The target is the cysteine proteinase inhibitor from Dioscorea zingiberensis.

Target sequence: MRVQNAHLVFIDVVKVTILPEVEGVIYYITLKASNFGVEQLYEAKVWVKDSTDYIELLDFHHVVDVLKDVETDKEKAHSNLVYFAKFAVKEYNREKNVDLVFVKVVDGRTEPVLDGKLYYITLEASNLGVVRSCEAIVWVKSSNIWPWLELVDFKPLLFSTPADK

Starting nanobody binder, numbered sequentially like the target: QVQLVESGGGLVQAEGSLRLSCLVSGDDFDYSALGWYRQAPGKQREFVARIDFLDDTAYADSVRGRFTISKDNSKKTLYLQMGSLQPEDTAVYYCRLQSRGNYWGQGTQVTVSS

Backbone model:
């Protein structure tokens, strides 16, 4: 799916990814260009051979279908909830010197704050084979240089009977 | 205890490439922000690149488009692929990890000849 017979005018570089290969380095460059006045995204695959000035364009194509990225974004958001839930269990275990085992995320929401996002997570964790509901608050601190994670709160829910769940 | 060991430095000609590695031993690699700094003789240590625990990256403007940061969680290793190297990239390169603490490696020398 190479672009042929195009009238491209370069606009901007969006992203560059560099992968090492056996005899060189491959650059994946996502860029914006106008094709006959229509602004589109393109990906260029450029090979730069080790220890030489040799540069070769291996592939150039316009980026297909932004809608796939929307579904990927939903899956990534769920994976982030799972990732931060696992962090919460790990940090709670360290703080309390216990051995909860993460089971699953039940629900989650985020709240933007001045210095990042708060993740409010309902999760299940096992203690000695008994699964319990837990509520956790994880602060994902934003920084232009060094973001980090903080467990703000972790609360294993108290059960008076199994039916109370 | 966290330890960081850099490798992959050396002498390279201008326009060449190098790949730096940083092996992390100890705790919390998976939930840490990791990155590279460099220090040229007579200058302050400066930021080069970082990758966070969500794989989001940031680069200094001077290296954007030429350097790529990546990591391998299974090997507990941080990488810096450096391309289109110039003499001004000559420096000692330091690996950094931030988690509960702030940890640095001892550095690896990169020298780019003209």
């Amino acid at each position: 799916m190479r672009v042929q017979n195009a009238h491209l005018v370069f606009i901007d570089v969006v992203k560059v990814t560099i992968l090492p290969e056996v005899e060189g380095v491959i650059y994946y460059i996502t860029l914006k260009a106008s094709n006959f006045g229509v602004e589109q995204l393109y990906e260029a695959k450029v090979w730069v051979k080790d220890s030489t000035d040799y540069i070769e364009l291996l592939d150039f194509h316009h980026v297909v279908d932004v809608l796939k990225d929307v579904e990927t974004d939903k899956e990534k958001a769920h994976s982030n909830l799972v990732y931060f839930a696992k962090f919460a269990v790990k940090e709670y275990n360290r703080e309390k010197n216990v051995d909860l085992v993460f089971v699953k995320v039940v629900d989650g929401r985020t709240e933007p704050v001045l210095d990042g996002k708060l993740y409010y997570i309902t999760l299940e964790a096992s203690n000695l084979g008994v699964v319990r509901s837990c509520e956790a608050i994880v602060w994902v601190k934003s920084s232009n240089i060094w973001p980090w994670l903080e467990l703000v709160d972790f609360k294993p829910l108290l059960f008076s009977t199994p039916a109370d769940k | 205890q966290v330890q960081l060991v850099e490798s992959g430095g050396g002498l390279v000609q201008a326009e060449g490439s190098l790949r730096l590695s940083c092996l992390v031993s100890g705790d919390d690699f998976d939930y840490s922000a990791l990155g590279w700094y460099r220090q040229a003789p007579g200058k302050q240590r400066e930021f080069v690149a970082r990758i966070d625990f969500l794989d989001d990256t940031a680069y200094a403007d001077s290296v954007r488009g030429r350097f790529t940061i990546s990591k391998d969680n299974s090997k507990k290793t941080l990488y810096l692929q450096m391309g289109s190297l110039q003499p001004e990239d000559t420096a000692v390169y330091y690996c950094r990890l931030q988690s509960r603490g702030n940890y640095w490696g001892q550095g690896t020398q990169v020298t780019v000849s003209s």

All structures and binding effects described here are computer predictions, not laboratory measurements.

What does p.Leu54Phe do in the binder's CDR2? The variant is predicted to bind worse than the starting design. Leu54 rests against Asn80, Tyr83 and Phe84 on a target helix, whereas the mutant cannot be placed reliably. A rigid ring may fit this spot less well than leucine does.

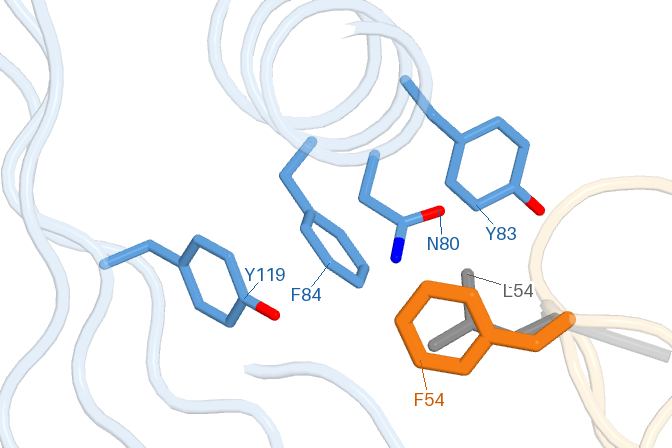
Close-up of p.Leu54Phe on the earlier pose, with the old side chain gray, the new one orange and target Asn80, Tyr83, Phe84 and Tyr119 blue. The close-ups each come from a single predicted structure, whose polar contacts are dashed; some don't hold up in repeat predictions, and the text doesn't count them.

How does p.Ala58Asp, also in CDR2, fare? It is predicted to be deleterious. Ala58 has no consistent contact with the target, and the mutant's placement is uncertain, so the contacts offer no explanation.

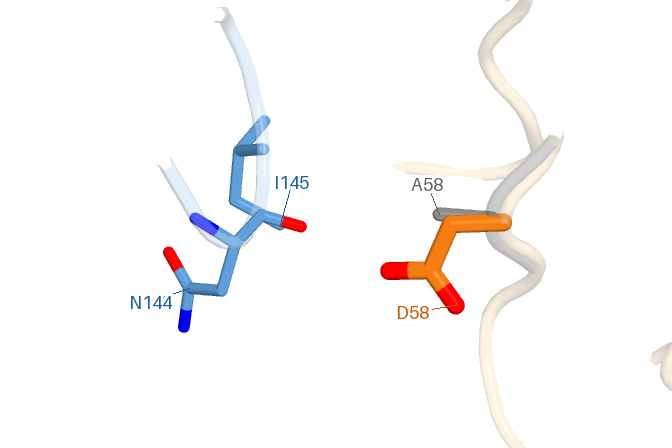
p.Ala58Asp on the earlier pose, with target Asn144 and Ile145.

What happens when p.Phe53Trp in CDR2 joins p.Arg96Lys in CDR3? The pair is predicted to be roughly neutral and is not kept. Binder Phe53 packs against target Tyr83, Phe84, Val140, Pro147, Trp148 and Leu149, with a backbone hydrogen bond to Tyr83, while binder Arg96 lies against target Trp146. The mutant has no trustworthy pose, and this trial cannot separate the mutations' effects.

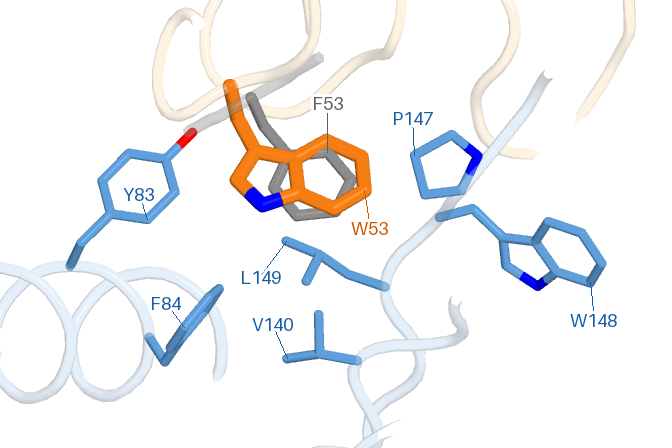
p.Phe53Trp on the earlier pose, with target Tyr83, Phe84, Val140, Pro147, Trp148 and Leu149.

What about p.Phe53Ile? This variant is predicted to bind worse, and its binding geometry is unresolved. Isoleucine is hydrophobic too, but smaller and branched, so it probably cannot reproduce the fit of a flat ring among the target's aromatic and aliphatic side chains.

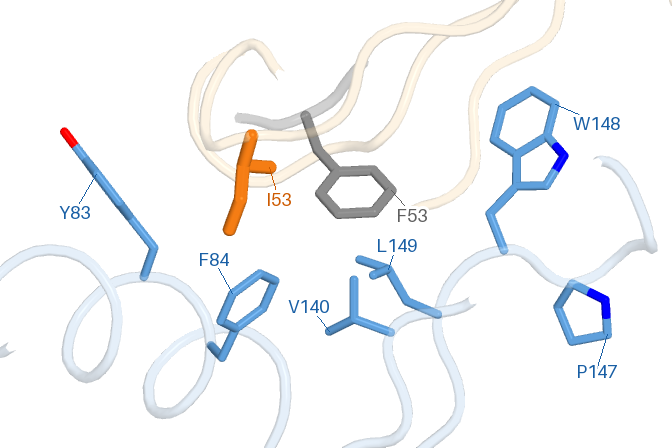
p.Phe53Ile with target Tyr83, Phe84, Val140, Pro147, Trp148 and Leu149.

What is the effect of p.Leu34Pro in CDR1? The mutation is predicted to be deleterious. Leu34 only grazes target Trp146, and no dependable pose emerges with proline. Since proline restricts the backbone and lacks an amide hydrogen, the cost may lie in the binder's own structure.

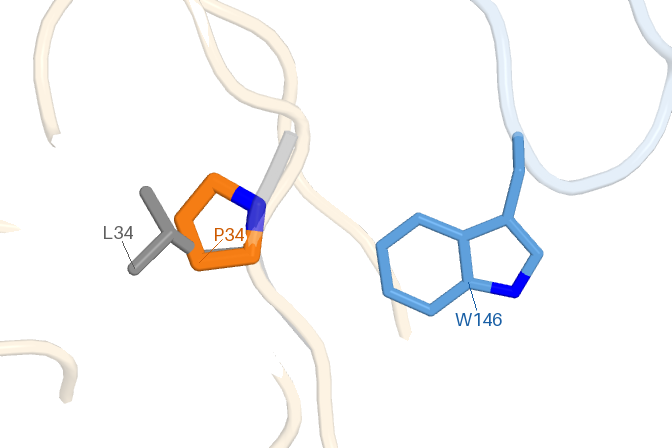
p.Leu34Pro on the earlier pose, with target Trp146.

How do p.Asp30Glu and p.Tyr31Thr perform together in CDR1? The double mutant is predicted to bind worse and cannot be positioned with confidence. In the running best, Asp30 makes a backbone hydrogen bond to target Tyr83, and Tyr31 covers target Tyr83, Phe87, Lys90 and Leu149. Losing that ring is a plausible cost, but either mutation could be responsible.

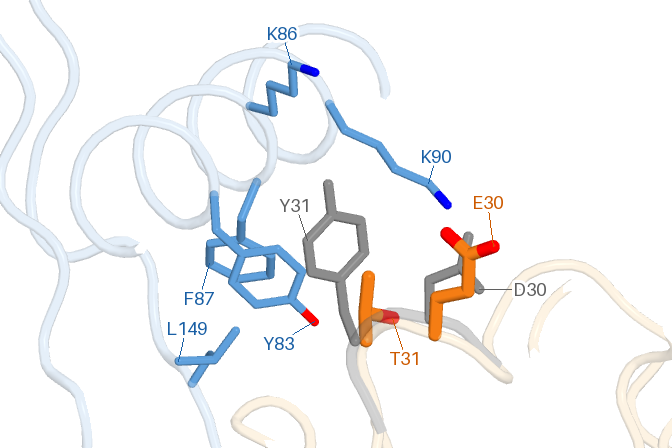
p.Asp30Glu and p.Tyr31Thr on the earlier pose, with target Tyr83, Lys86, Phe87, Lys90 and Leu149.

What follows from p.Arg96Gln? It is predicted to be deleterious, so the starting design remains the running best. Arginine offers target Trp146 a long side chain with a flat, charged tip. Glutamine may give the indole ring less to lean on, though the mutant's pose is too uncertain to show this.

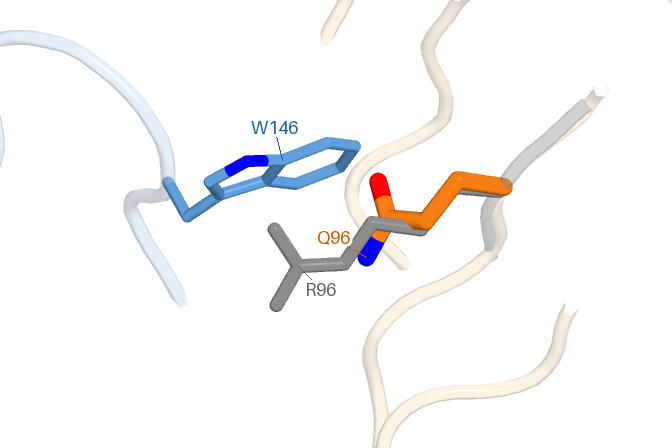
p.Arg96Gln on the earlier pose, with target Trp146.

How does the design respond to p.Gln98Lys in CDR3? It is predicted to bind better and becomes the running best. Gln98 touches target Trp146, while Lys98 reaches both Trp146 and Trp148. A long, positively charged side chain plausibly suits these electron-rich rings. The pose also shifts, and binder Asp27 gains a backbone hydrogen bond to target Lys90, so the benefit may not be purely local.

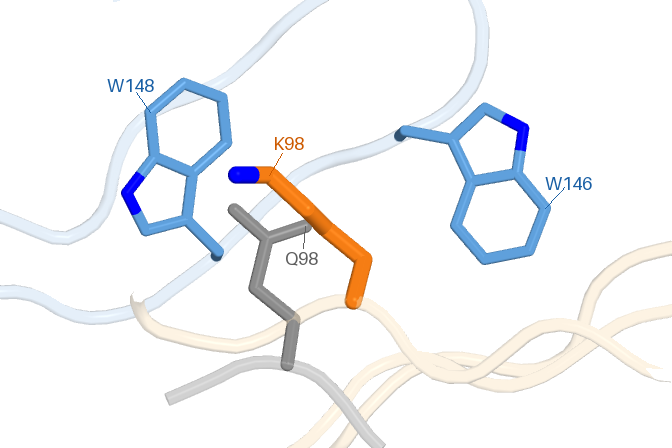
p.Gln98Lys with target Trp146 and Trp148.

What does p.Tyr31Phe change? The mutation is predicted to be beneficial and is carried forward with Lys98. Phe31 retains the tyrosine's packing against target Tyr83, Phe87, Lys90 and Leu149, adds Lys86, and forms a backbone hydrogen bond to Tyr83. Without the hydroxyl, the ring may settle more closely against the helix.

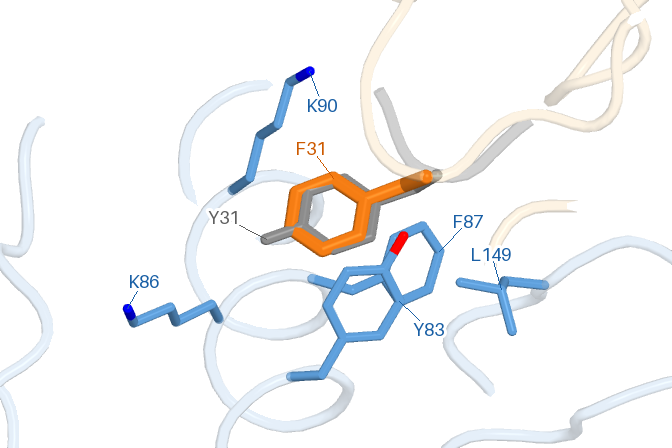
p.Tyr31Phe with target Tyr83, Lys86, Phe87, Lys90 and Leu149.

What comes of p.Leu54Ser? The variant is predicted to bind worse than the running best. Leu54 now packs against target Tyr83 and Phe84, whereas serine holds no lasting contact. Taken with the phenylalanine trial, this suggests that the site prefers a medium-sized aliphatic side chain.

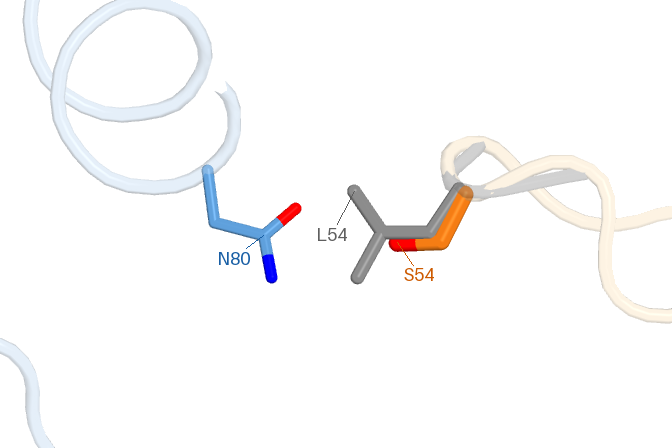
p.Leu54Ser with target Asn80, the old binder laid onto the new pose.

How does p.Phe53Trp behave by itself? Here it is predicted to be deleterious. Trp53 still meets target Phe84, Pro147, Trp148 and Leu149, but loses Val140 and both the packing and the hydrogen bond with Tyr83. Binder Ala33 gains target Pro147, while binder Asp52 loses it and Leu54 leaves target Phe84. The larger ring seems to unsettle its neighbours, although the earlier neutral pairing with Lys96 suggests that context matters.

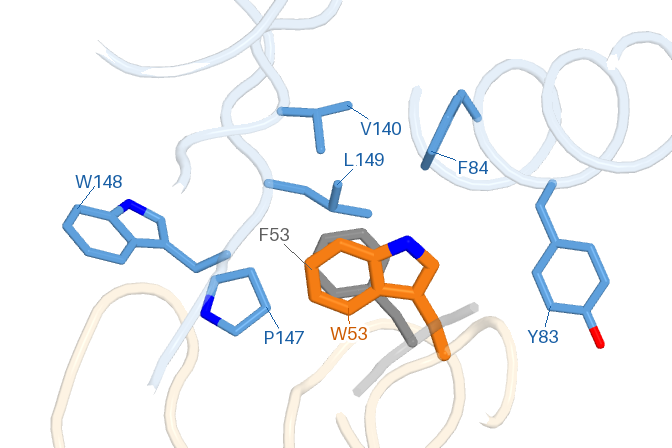
p.Phe53Trp with target Tyr83, Phe84, Val140, Pro147, Trp148 and Leu149, the old binder laid onto the new pose.

What if p.Phe31Tyr is combined with p.Arg100Leu in CDR3? The combination is predicted to bind worse. Restoring tyrosine gives up the contact with target Lys86 and the backbone hydrogen bond to Tyr83. Binder Arg100 has a salt bridge with target Glu91 and lies against the like-charged Arg94, whereas Leu100 touches target Glu150 instead. The reversion undoes an earlier predicted gain, so leucine's own contribution is unclear.

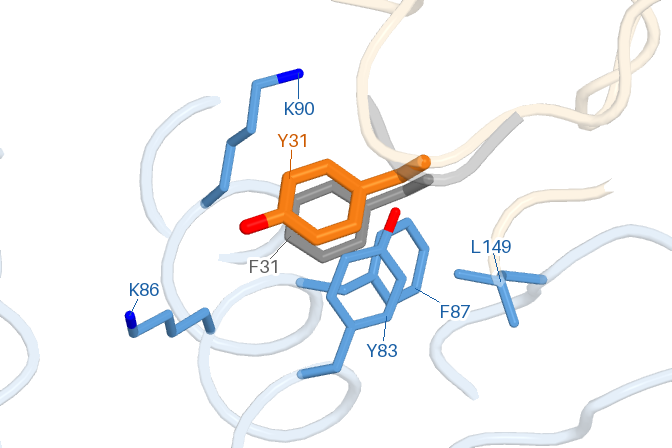
p.Phe31Tyr with target Tyr83, Lys86, Phe87, Lys90 and Leu149, the old binder laid onto the new pose.

Where does p.Arg96Tyr lead? It is predicted to be beneficial, and Tyr96 joins Phe31 and Lys98 in the running best. Both arginine and tyrosine pack against target Trp146, and elsewhere binder Arg100 stops packing against target Arg94. Given the glutamine result, a broad surface facing the indole may matter more than charge, with an aromatic ring supplying it well.

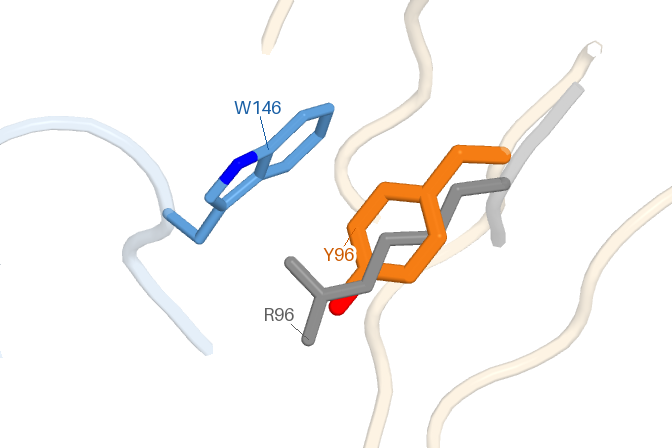
p.Arg96Tyr with target Trp146.

And what does p.Arg100Tyr do? This mutant is predicted to bind worse. Tyr100 packs against target Trp148 but gives up the salt bridge to Glu91, while the backbone hydrogen bond to target Tyr83 passes from binder Phe31 to Asp30. Both replacements at position 100 lose the salt bridge, which suggests that it outweighs any repulsion from target Arg94.

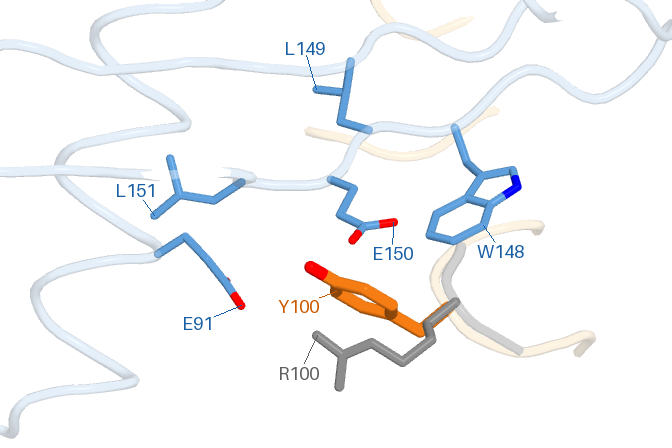
p.Arg100Tyr with target Glu91, Trp148, Leu149, Glu150 and Leu151, the old binder laid onto the new pose.

How does p.Asp28Ser in CDR1 compare? It is predicted to be neutral, and the running best keeps aspartate. Asp28 forms a salt bridge with target Lys90 in the starting design but by now only brushes it, and Ser28 has no regular partner. There is apparently little to lose here.

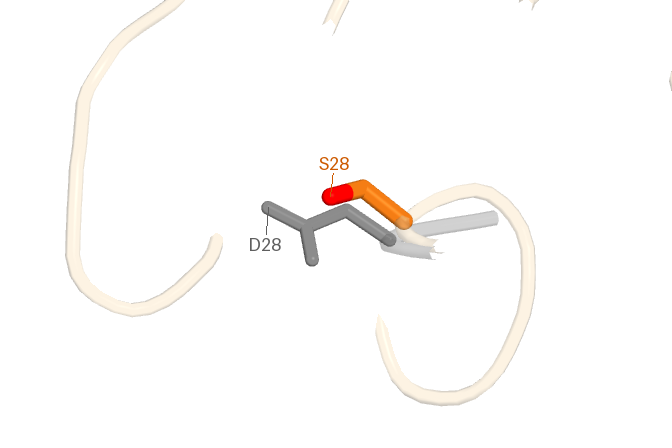
p.Asp28Ser, with no target residue near enough to be drawn.

What is the result of p.Asp30Trp? The variant is predicted to bind far worse. Asp30 makes only glancing contact with target Tyr83 and Lys90, and the mutant yields no credible pose. Such light contacts do not explain so large a drop, though the bulky indole might crowd the helix or distort the loop carrying binder Phe31.

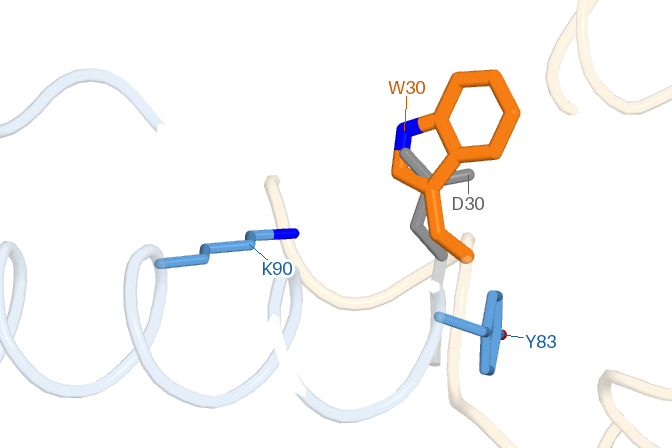
p.Asp30Trp on the earlier pose, with target Tyr83 and Lys90.

What do p.Ala33Ser and p.Leu34Met do together in CDR1? The pair is predicted to be beneficial, and both mutations are kept. Ser33 preserves alanine's packing against target Trp146 and adds a hydrogen bond to the backbone of Pro147, while Met34, like leucine, scarcely reaches Trp146. Elsewhere, binder Phe47 gains packing with target Leu19 and Pro20, and binder Arg50 with Pro147. The new hydrogen bond is a plausible contributor, but neither mutation is tested alone.

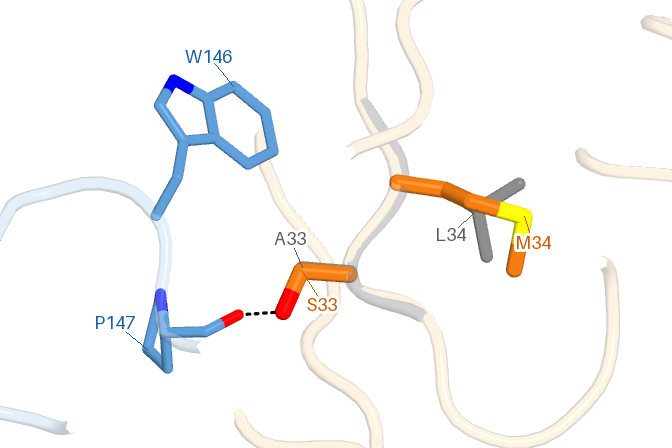
p.Ala33Ser and p.Leu34Met with target Trp146 and Pro147, the old binder laid onto the new pose.

The best design overall carries p.Tyr31Phe, p.Ala33Ser, p.Leu34Met, p.Arg96Tyr and p.Gln98Lys. It is predicted to bind far better than the starting design, with moderate confidence in the modelled interface.

Final sequence: QVQLVESGGGLVQAEGSLRLSCLVSGDDFDFSSMGWYRQAPGKQREFVARIDFLDDTAYADSVRGRFTISKDNSKKTLYLQMGSLQPEDTAVYYCYLKSRGNYWGQGTQVTVSS

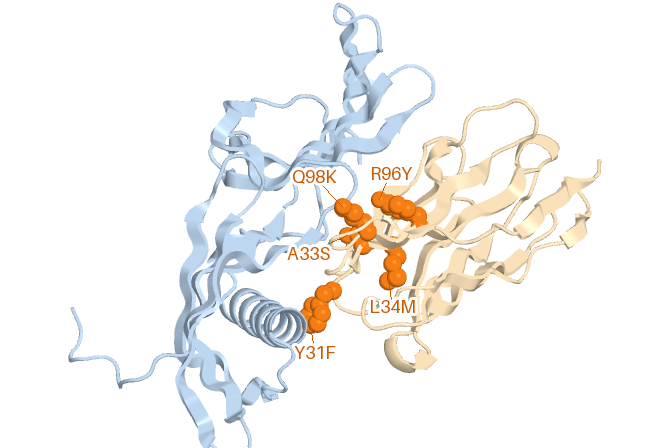
The whole final complex, with the target pale blue, the binder pale orange and side chains that differ from the start as orange spheres.

For this target, the predictions favor well-fitted hydrophobic side chains along the helix bearing Tyr83, Phe84 and Phe87. That means phenylalanine at binder position 31, leucine at 54, and phenylalanine at 53, where the ring spans from the helix to target Pro147, Trp148 and Leu149.

Around the target's Trp146 loop, they favor an aromatic ring at binder position 96 and a long, positive lysine at 98, with Ser33 and Met34 supported only as a pair. Binder Tyr37 and Arg50 add hydrogen bonds to this loop, and framework Phe47 packs between Trp146 and target Leu19 and Pro20, though none of these binder residues is varied.

At the edge, the predictions favor binder Arg100 opposite target Glu91, while position 28 tolerates serine. The final model also pairs binder Asp56 with target Lys15, Asp61 with Lys45 and Tyr28, and Arg64 with Tyr28, all untested by mutation.

The predictions argue against changing the size of binder residues 53 and 54, or introducing glutamine at 96, tyrosine at 100, aspartate at 58, proline at 34 or, above all, tryptophan at 30. Even a position that hardly touches the target may not be free to change.